Student: The target is an ESAT-6-like protein: MANQFTVTTAELNQKAGELRANNRNLTTQIENLKNQHSALHGMWEGEAKNAFDKAFNQDIQQMHDFYTEINKYVDKLAEIAKTYEQAEARNVETAHIRTYK

The starting minibinder is: DEEFSEEEYQEFIDSFGLSRILEALEKIYGKDSEIVKTLKKVARQGFTIALILKRNGKYDDLFQ

Folding the sequences together gives this model.
């Protein structure tokens, strides 16, 4: 009976919020990398610089794709939490109606 | 859940190409740099949530 995927609405919202905040920090750190890369840019010349820039740009794009995928996880988790909240509200609303009658 | 092997986590981050990126970032900026710490944190949390979503049946396509 101990199913690790039986979580409360509060736990779902907490996990979604934490990951969303950390994912925003990730994109901030990616921008910091781009700034540091620009500061180093004038130190190099030639083909070695071009190869480094290409690899750097590819890595930036991969991290951005990861960031986008993580946002999908957060959005879906938030949808699940909202569905549970609506089901809980319907149950409370039904009980409330009975109480008035 | 949290008892999944580090091999499964490694496969998760490999699917996004993050292993190579983390290795490069650690060499350039250090293991304690904010970018390395943040990327590892997001990857670990993302792995946990991906497992929750998979077992809940909501996002099977996220694991392909």
């Amino acid at each position: 009976m101990a199913n690790q995927f039986t979580v409360t609405t509060a736990e779902l919202n907490q996990k979604a919020g934490e990951l969303r905040a950390n994912n925003r920090n990730l994109t901030t750190q990616i921008e910091n990398l781009k700034n540091q890369h620009s500061a180093l840019h004038g130190m190099w010349e030639g083909e070695a610089k071009n190869a480094f820039d290409k690899a750097f740009n590819q890595d930036i794009q991969q991290m951005h794709d990861f960031y986008t995928e993580i946002n999908k996880y957060v959005d879906k988790l938030a949808e699940i939490a909202k569905t549970y909240e609506q089901a809980e509200a319907r149950n409370v609303e039904t009980a409330h109606i009975r109480t008035y009658k | 859940d949290e008892e999944f092997s580090e091999e499964e986590y490694q496969e998760f981050i490999d699917s996004f190409g993050l292993s190579r990126i983390l290795e490069a970032l650690e060499k350039i900026y250090g293991k304690d740099s904010e970018i390395v710490k943040t990327l590892k944190k997001v990857a670990r949390q993302g792995f946990t949530i991906a497992l929750i979503l998979k077992r809940n049946g909501k996002y099977d396509d996220l694991f392909q």

Tutor: Every structure and binding outcome we discuss is computed, not measured.

Student: Is the binder mutation E34K expected to enhance or reduce affinity?

Tutor: It is expected to do neither, so the starting design remains our baseline. Glutamate and lysine both rest against target Gln29, which suggests that charge matters little here.

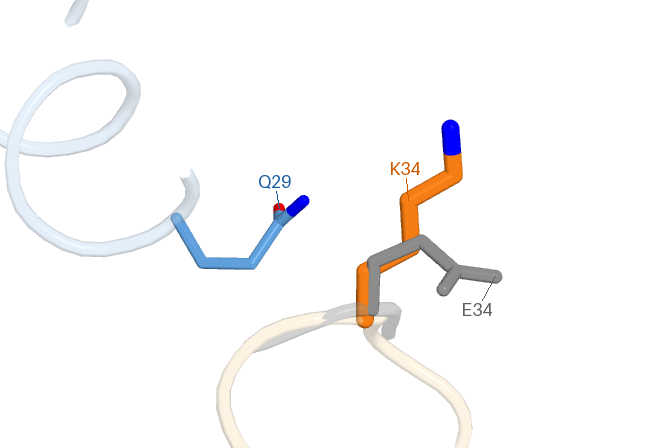
E34K beside target Gln29, with the old side chain gray, the new one orange and target residues blue. Throughout, dashed lines are the polar contacts of just the one model drawn; the description keeps to bonds found in a majority of the models.

Student: Is the L53Y mutant predicted to bind more weakly than the baseline, or more strongly?

Tutor: More weakly, by prediction. Leu53, in the binder's third helix, touches target Tyr73 and Lys76, whereas tyrosine meets Leu77 instead. Binder Val42 and Ile49 also lose contacts, so the larger ring may disturb how the helix sits.

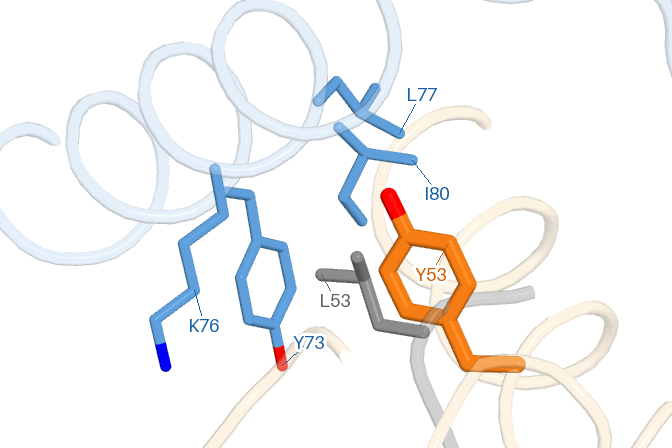
L53Y with target Tyr73, Lys76, Leu77 and Ile80.

Student: How would you characterise the effect of F16H?

Tutor: Favourable: predicted binding improves, and this becomes the baseline. In the binder's first helix, histidine keeps phenylalanine's contacts with target Phe66 and Glu69 and adds a hydrogen bond to Glu69. A polar ring plausibly suits a spot between an aromatic and an acid.

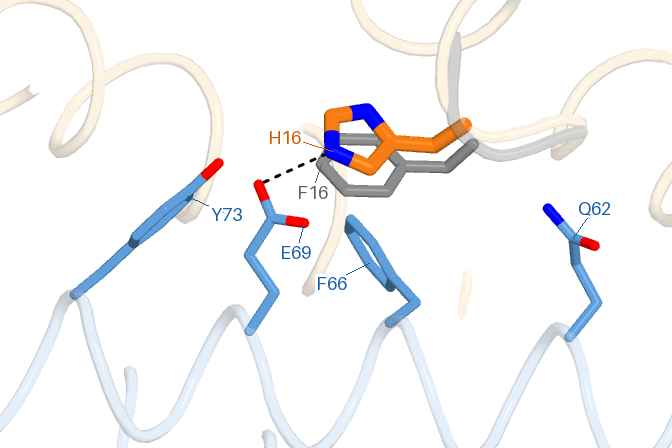
F16H with target Phe66 and Glu69.

Student: Should I prioritize a mutant with G17S, R55Q and Y59K?

Tutor: No, predicted binding falls. Binder position 17, in a loop, still only grazes target Gln62. Positions 55 and 59 let go of target Thr99 and Tyr73, although binder Asn56 gains target Ile80. Losing the aromatic contact may matter, but the mutations aren't separated.

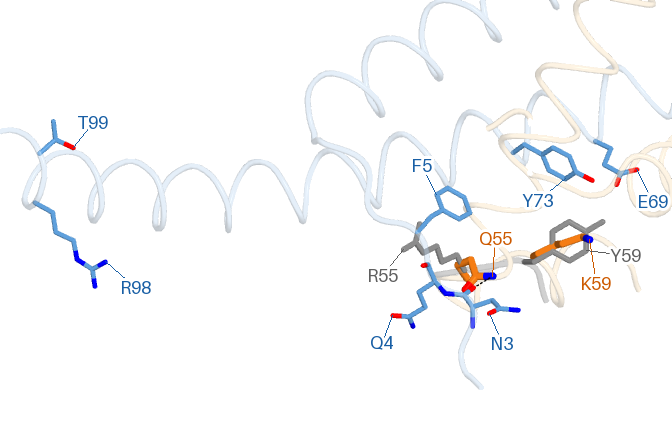
R55Q and Y59K with target Phe5, Tyr73 and Thr99.

Student: Is predicted binding up, down or flat after E34S, G46Y and L53F?

Tutor: Far down, as modelled. Binder Gly46 lies close to target Leu19, Ile70 and Tyr73; tyrosine presses against them and Phe66, and hydrogen-bonds to Glu69. Yet binder Phe12, His16 and Val42 lose contacts, as though the ring wedges the surfaces apart. Blame is uncertain, because binder Ser34 also loosens from target Gln29, and binder Phe53 shifts to target Leu12 and Leu77.

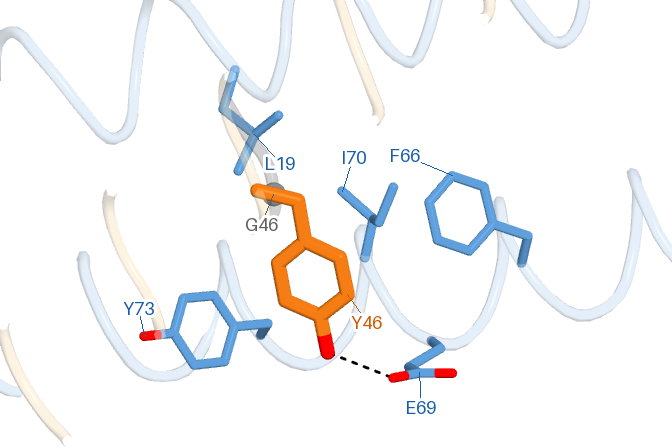
G46Y among target Leu19, Phe66, Glu69, Ile70 and Tyr73.

Student: Are E34D, K58R and F63W together expected to enhance or reduce affinity?

Tutor: Neither is expected. In the binder's fourth helix, Arg58 keeps target Ile80 but brings its positive charge near target Lys76, while Trp63 makes fuller contact with target Glu69. Binder Asp34 only brushes target Gln29. These effects may be small or may cancel.

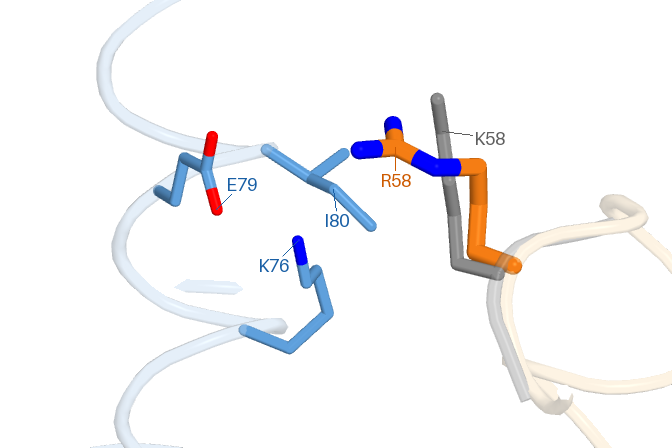
K58R with target Lys76, Glu79 and Ile80.

Student: Is a mutant with Y29F, I49V and R55K predicted to bind more weakly or more strongly?

Tutor: Probably neither; it is modelled as roughly equal. Binder Phe29 still meets target Leu33, and binder Lys55 leaves target Thr99 to skim Phe5. Binder Val49 loses target Lys15 but keeps Leu19, Tyr73 and Leu77, so the hydrophobic contacts largely survive.

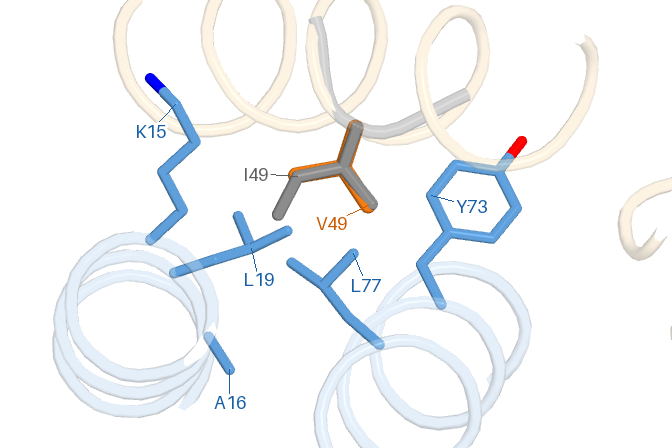
I49V with target Lys15, Leu19, Tyr73 and Leu77.

Student: What is the effect of Q45E?

Tutor: Neutral: modelled binding is unaltered. This third-helix position loses its contact with target Leu19 and puts a negative charge near target Glu18. Its hydrogen bond to target Asn22 persists, which may explain the tolerance.

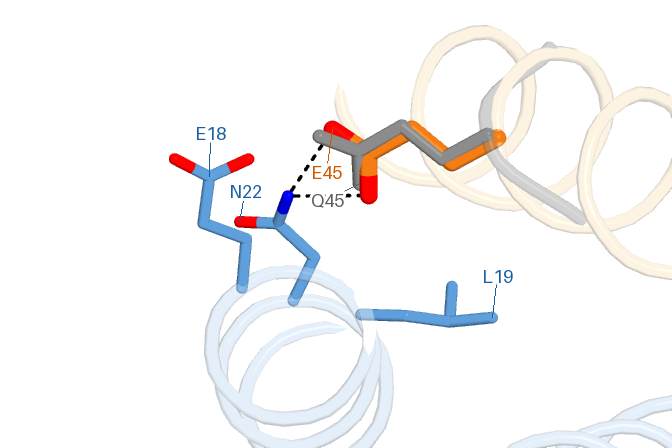
Q45E with target Glu18, Leu19 and Asn22.

Student: Does V42S deserve priority when I choose binders to make?

Tutor: No, predicted binding falls sharply. Val42, in the binder's third helix, nestles against target Asn22, Leu26, Phe66 and Ile70. Serine offers only a hydrogen bond to Asn22. Binder Thr38 gains a backbone bond to that residue, but binder Gln45 loses its own bond. Polar contacts seem a poor substitute for filling this hydrophobic patch.

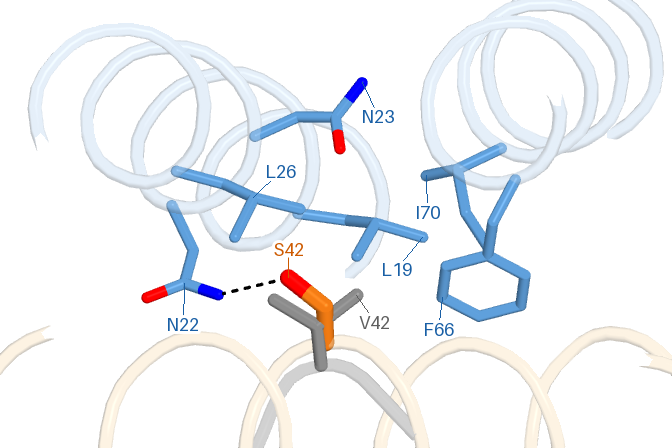
V42S with target Asn22, Leu26, Phe66 and Ile70.

Student: Up, down or flat after G17A, R20S and R55Y?

Tutor: Down, by prediction. Binder Ala17 settles against target Gln62, but the salt bridge from binder Arg20 to target Asp59 disappears, and position 55 loses target Thr99. The salt bridge is a plausible cause, though it isn't tested alone.

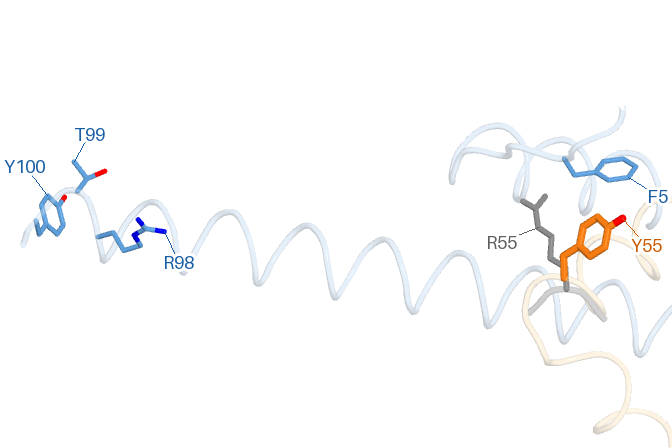
R55Y with target Phe5, Arg98, Thr99 and Tyr100.

Student: Is R55K alone predicted to enhance or reduce affinity?

Tutor: It is expected to do neither. The side chain stays positive and trades target Thr99 for Phe5, so that particular threonine contact looks dispensable.

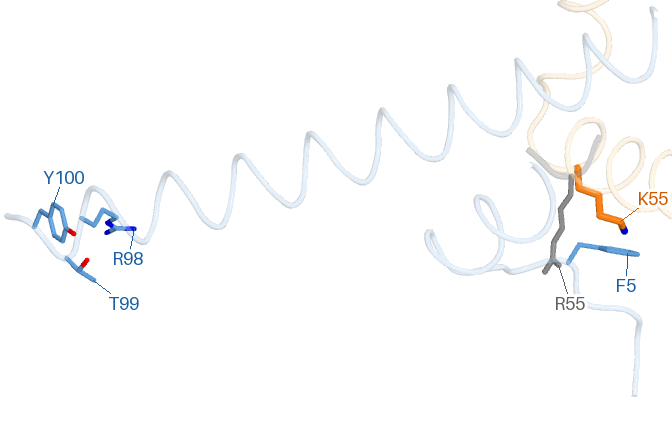
R55K with target Phe5 and Thr99.

Student: Would D1S, F4D and A50M make predicted binding weaker or stronger?

Tutor: Stronger, as computed, and all three join F16H in the baseline. Met50, in the binder's third helix, lies against target Tyr73, as alanine does. Binder positions 1 and 4 have no lasting target contact before or after, so the contacts don't explain the gain.

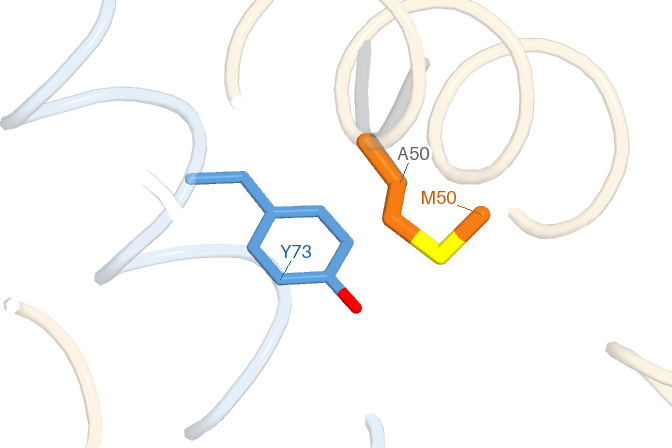
A50M beside target Tyr73.

Student: How would you characterise M50S?

Tutor: Neutral: predicted binding holds, and the baseline keeps methionine. Serine also touches target Tyr73, and binder Glu34 picks up target Gln29. A long side chain at position 50 seems unnecessary, which cautions against crediting methionine for the previous gain.

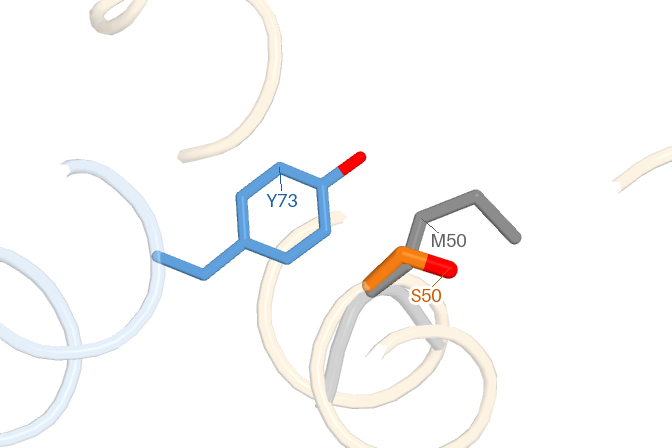
M50S beside target Tyr73.

Student: Should I prioritize I21K with Y29N and I35V?

Tutor: No, predicted binding drops steeply. In the baseline, binder Ile21 sits against target Asp59, Gln62 and Met63, while binder Tyr29 and Ile35 cover target Leu33. The mutant can't be placed reliably on the target, so its contacts are unknown. Losing hydrophobic surface from the second helix is one possible cause.

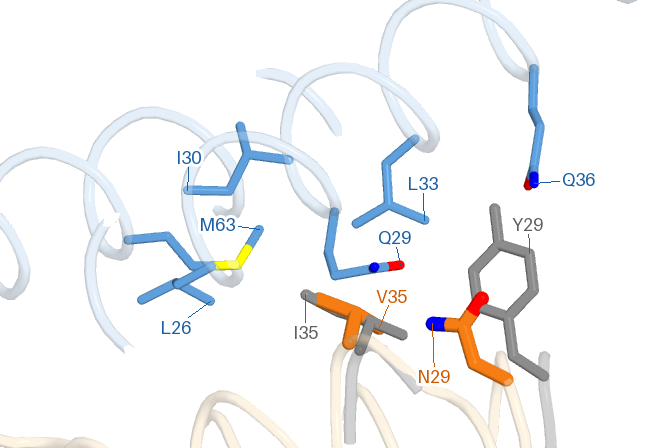
I35V and Y29N with target Gln29, Leu33 and Gln36.

Student: Up, down or flat after L25V?

Tutor: Flat, as modelled. Leu25, in the binder's second helix, only skims target Leu33 and Met63, and valine still brushes Leu33. Binder Ala43 loses target Phe66, apparently at little cost.

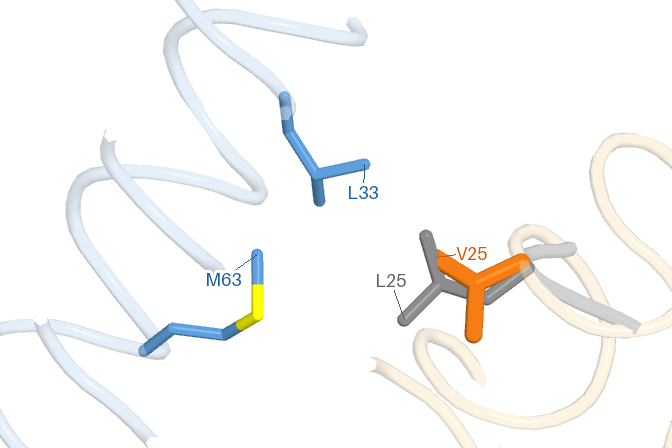
L25V with target Leu33 and Met63.

Student: Are I35F, V42A and I49A predicted to enhance or reduce affinity?

Tutor: They are expected to reduce it greatly. Binder Phe35 adds target Ile30 and Met63, but binder Ala42 hardly reaches its patch, and binder Ala49 keeps only target Tyr73. The hydrogen bond from binder Thr38 to target Asn25 also goes. Hollowing out the central contacts would fit the V42S result, though no mutation is isolated here.

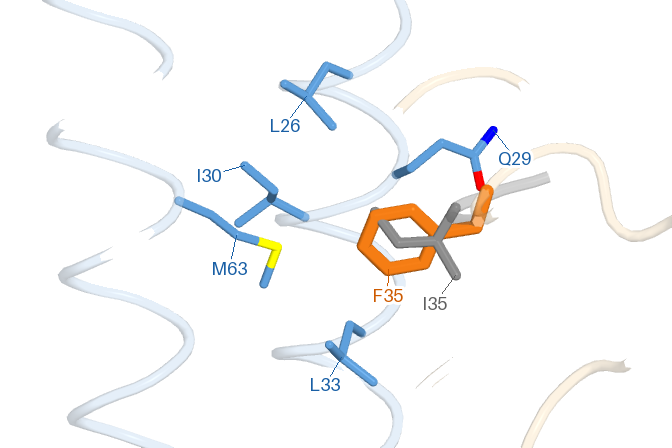
I35F with target Gln29, Ile30, Leu33 and Met63.

Student: Is the Y29R mutant expected to bind more weakly or more strongly?

Tutor: About equally, in the prediction. Arginine keeps tyrosine's contact with target Leu33, perhaps through its long carbon stem, and hydrogen-bonds to target Gln36, while binder Ala43 loses target Phe66. An extra hydrogen bond need not bring a net gain.

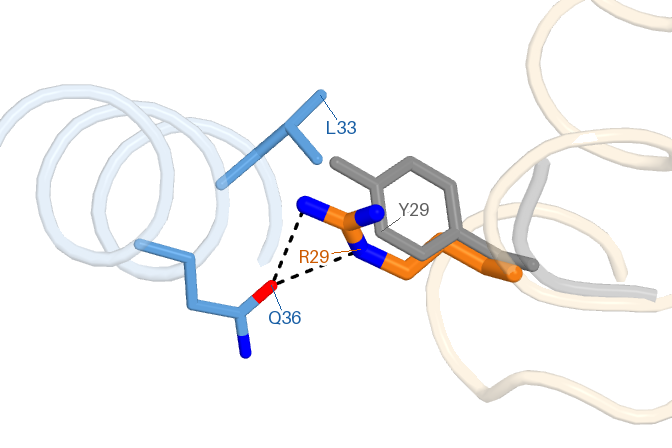
Y29R with target Leu33 and Gln36.

Student: What effect does I35V have alone?

Tutor: A neutral one: computed binding is unchanged. Valine retains target Gln29 and Leu33, and binder Leu25 makes firmer contact with Leu33. This points to I21K, Y29N or the combination as the source of the earlier steep drop.

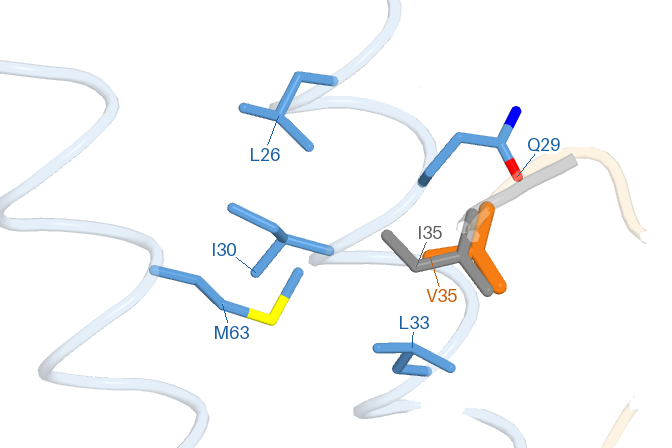
I35V with target Gln29 and Leu33.

Student: Should I prioritize L39M with K58R and F63I?

Tutor: No, predicted binding falls a long way. Leu39, in the binder's third helix, spans target Leu26 and Phe66; methionine swaps Phe66 for Met63. Binder Ile63 loses target Glu69, and binder Arg58 keeps target Ile80 but not Lys76. K58R also appears in a neutral mutant, so suspicion leans toward the other two.

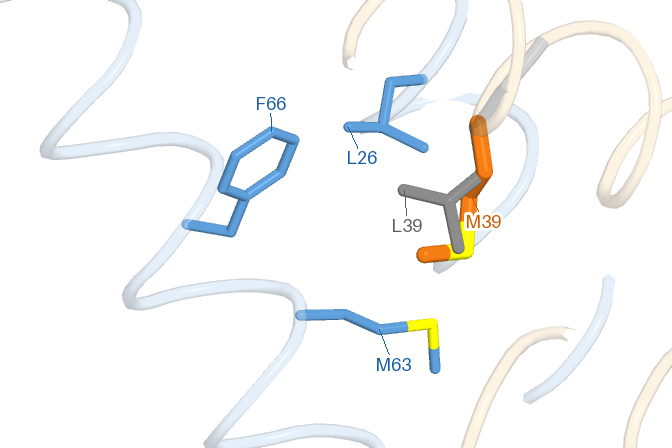
L39M with target Leu26, Met63 and Phe66.

Student: Which design comes out best overall?

Tutor: The one carrying D1S, F4D, F16H and A50M. It is predicted to bind far better than the start, with a confidently modelled interface.

Its sequence is: SEEDSEEEYQEFIDSHGLSRILEALEKIYGKDSEIVKTLKKVARQGFTIMLILKRNGKYDDLFQ

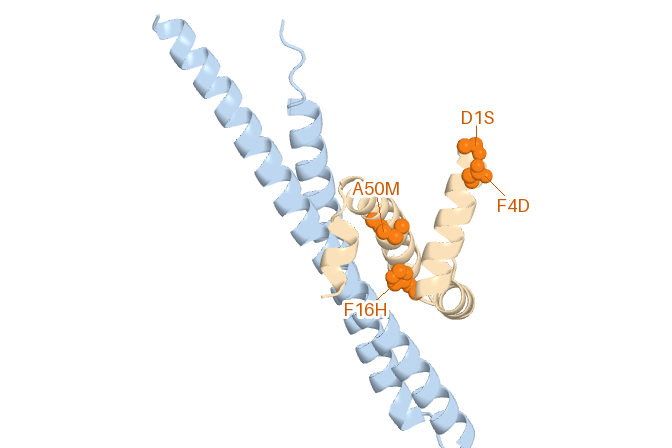
The final complex, with the target pale blue, the binder pale orange and the side chains from D1S, F4D, F16H and A50M as orange spheres.

Student: What does this target want from a binder?

Tutor: The predictions favor closely fitted hydrophobic side chains along target Leu19, Leu26, Phe66, Ile70 and Tyr73. The clearest cases on the binder are valine at 42 and leucine at 53. Combined mutants suggest, less firmly, keeping binder Ile21, Leu39, a tiny Gly46, isoleucine or valine at 49, and aromatics at 59 and 63.

Among polar contacts, they favor binder His16 bonding to target Glu69, and possibly binder Arg20 near target Asp59. Binder positions 25, 29, 34, 35, 45 and 50 tolerate some variation. The predictions argue against shrinking the central side chains or making them polar, and against large rings at 53 and perhaps 46, even when new contacts appear.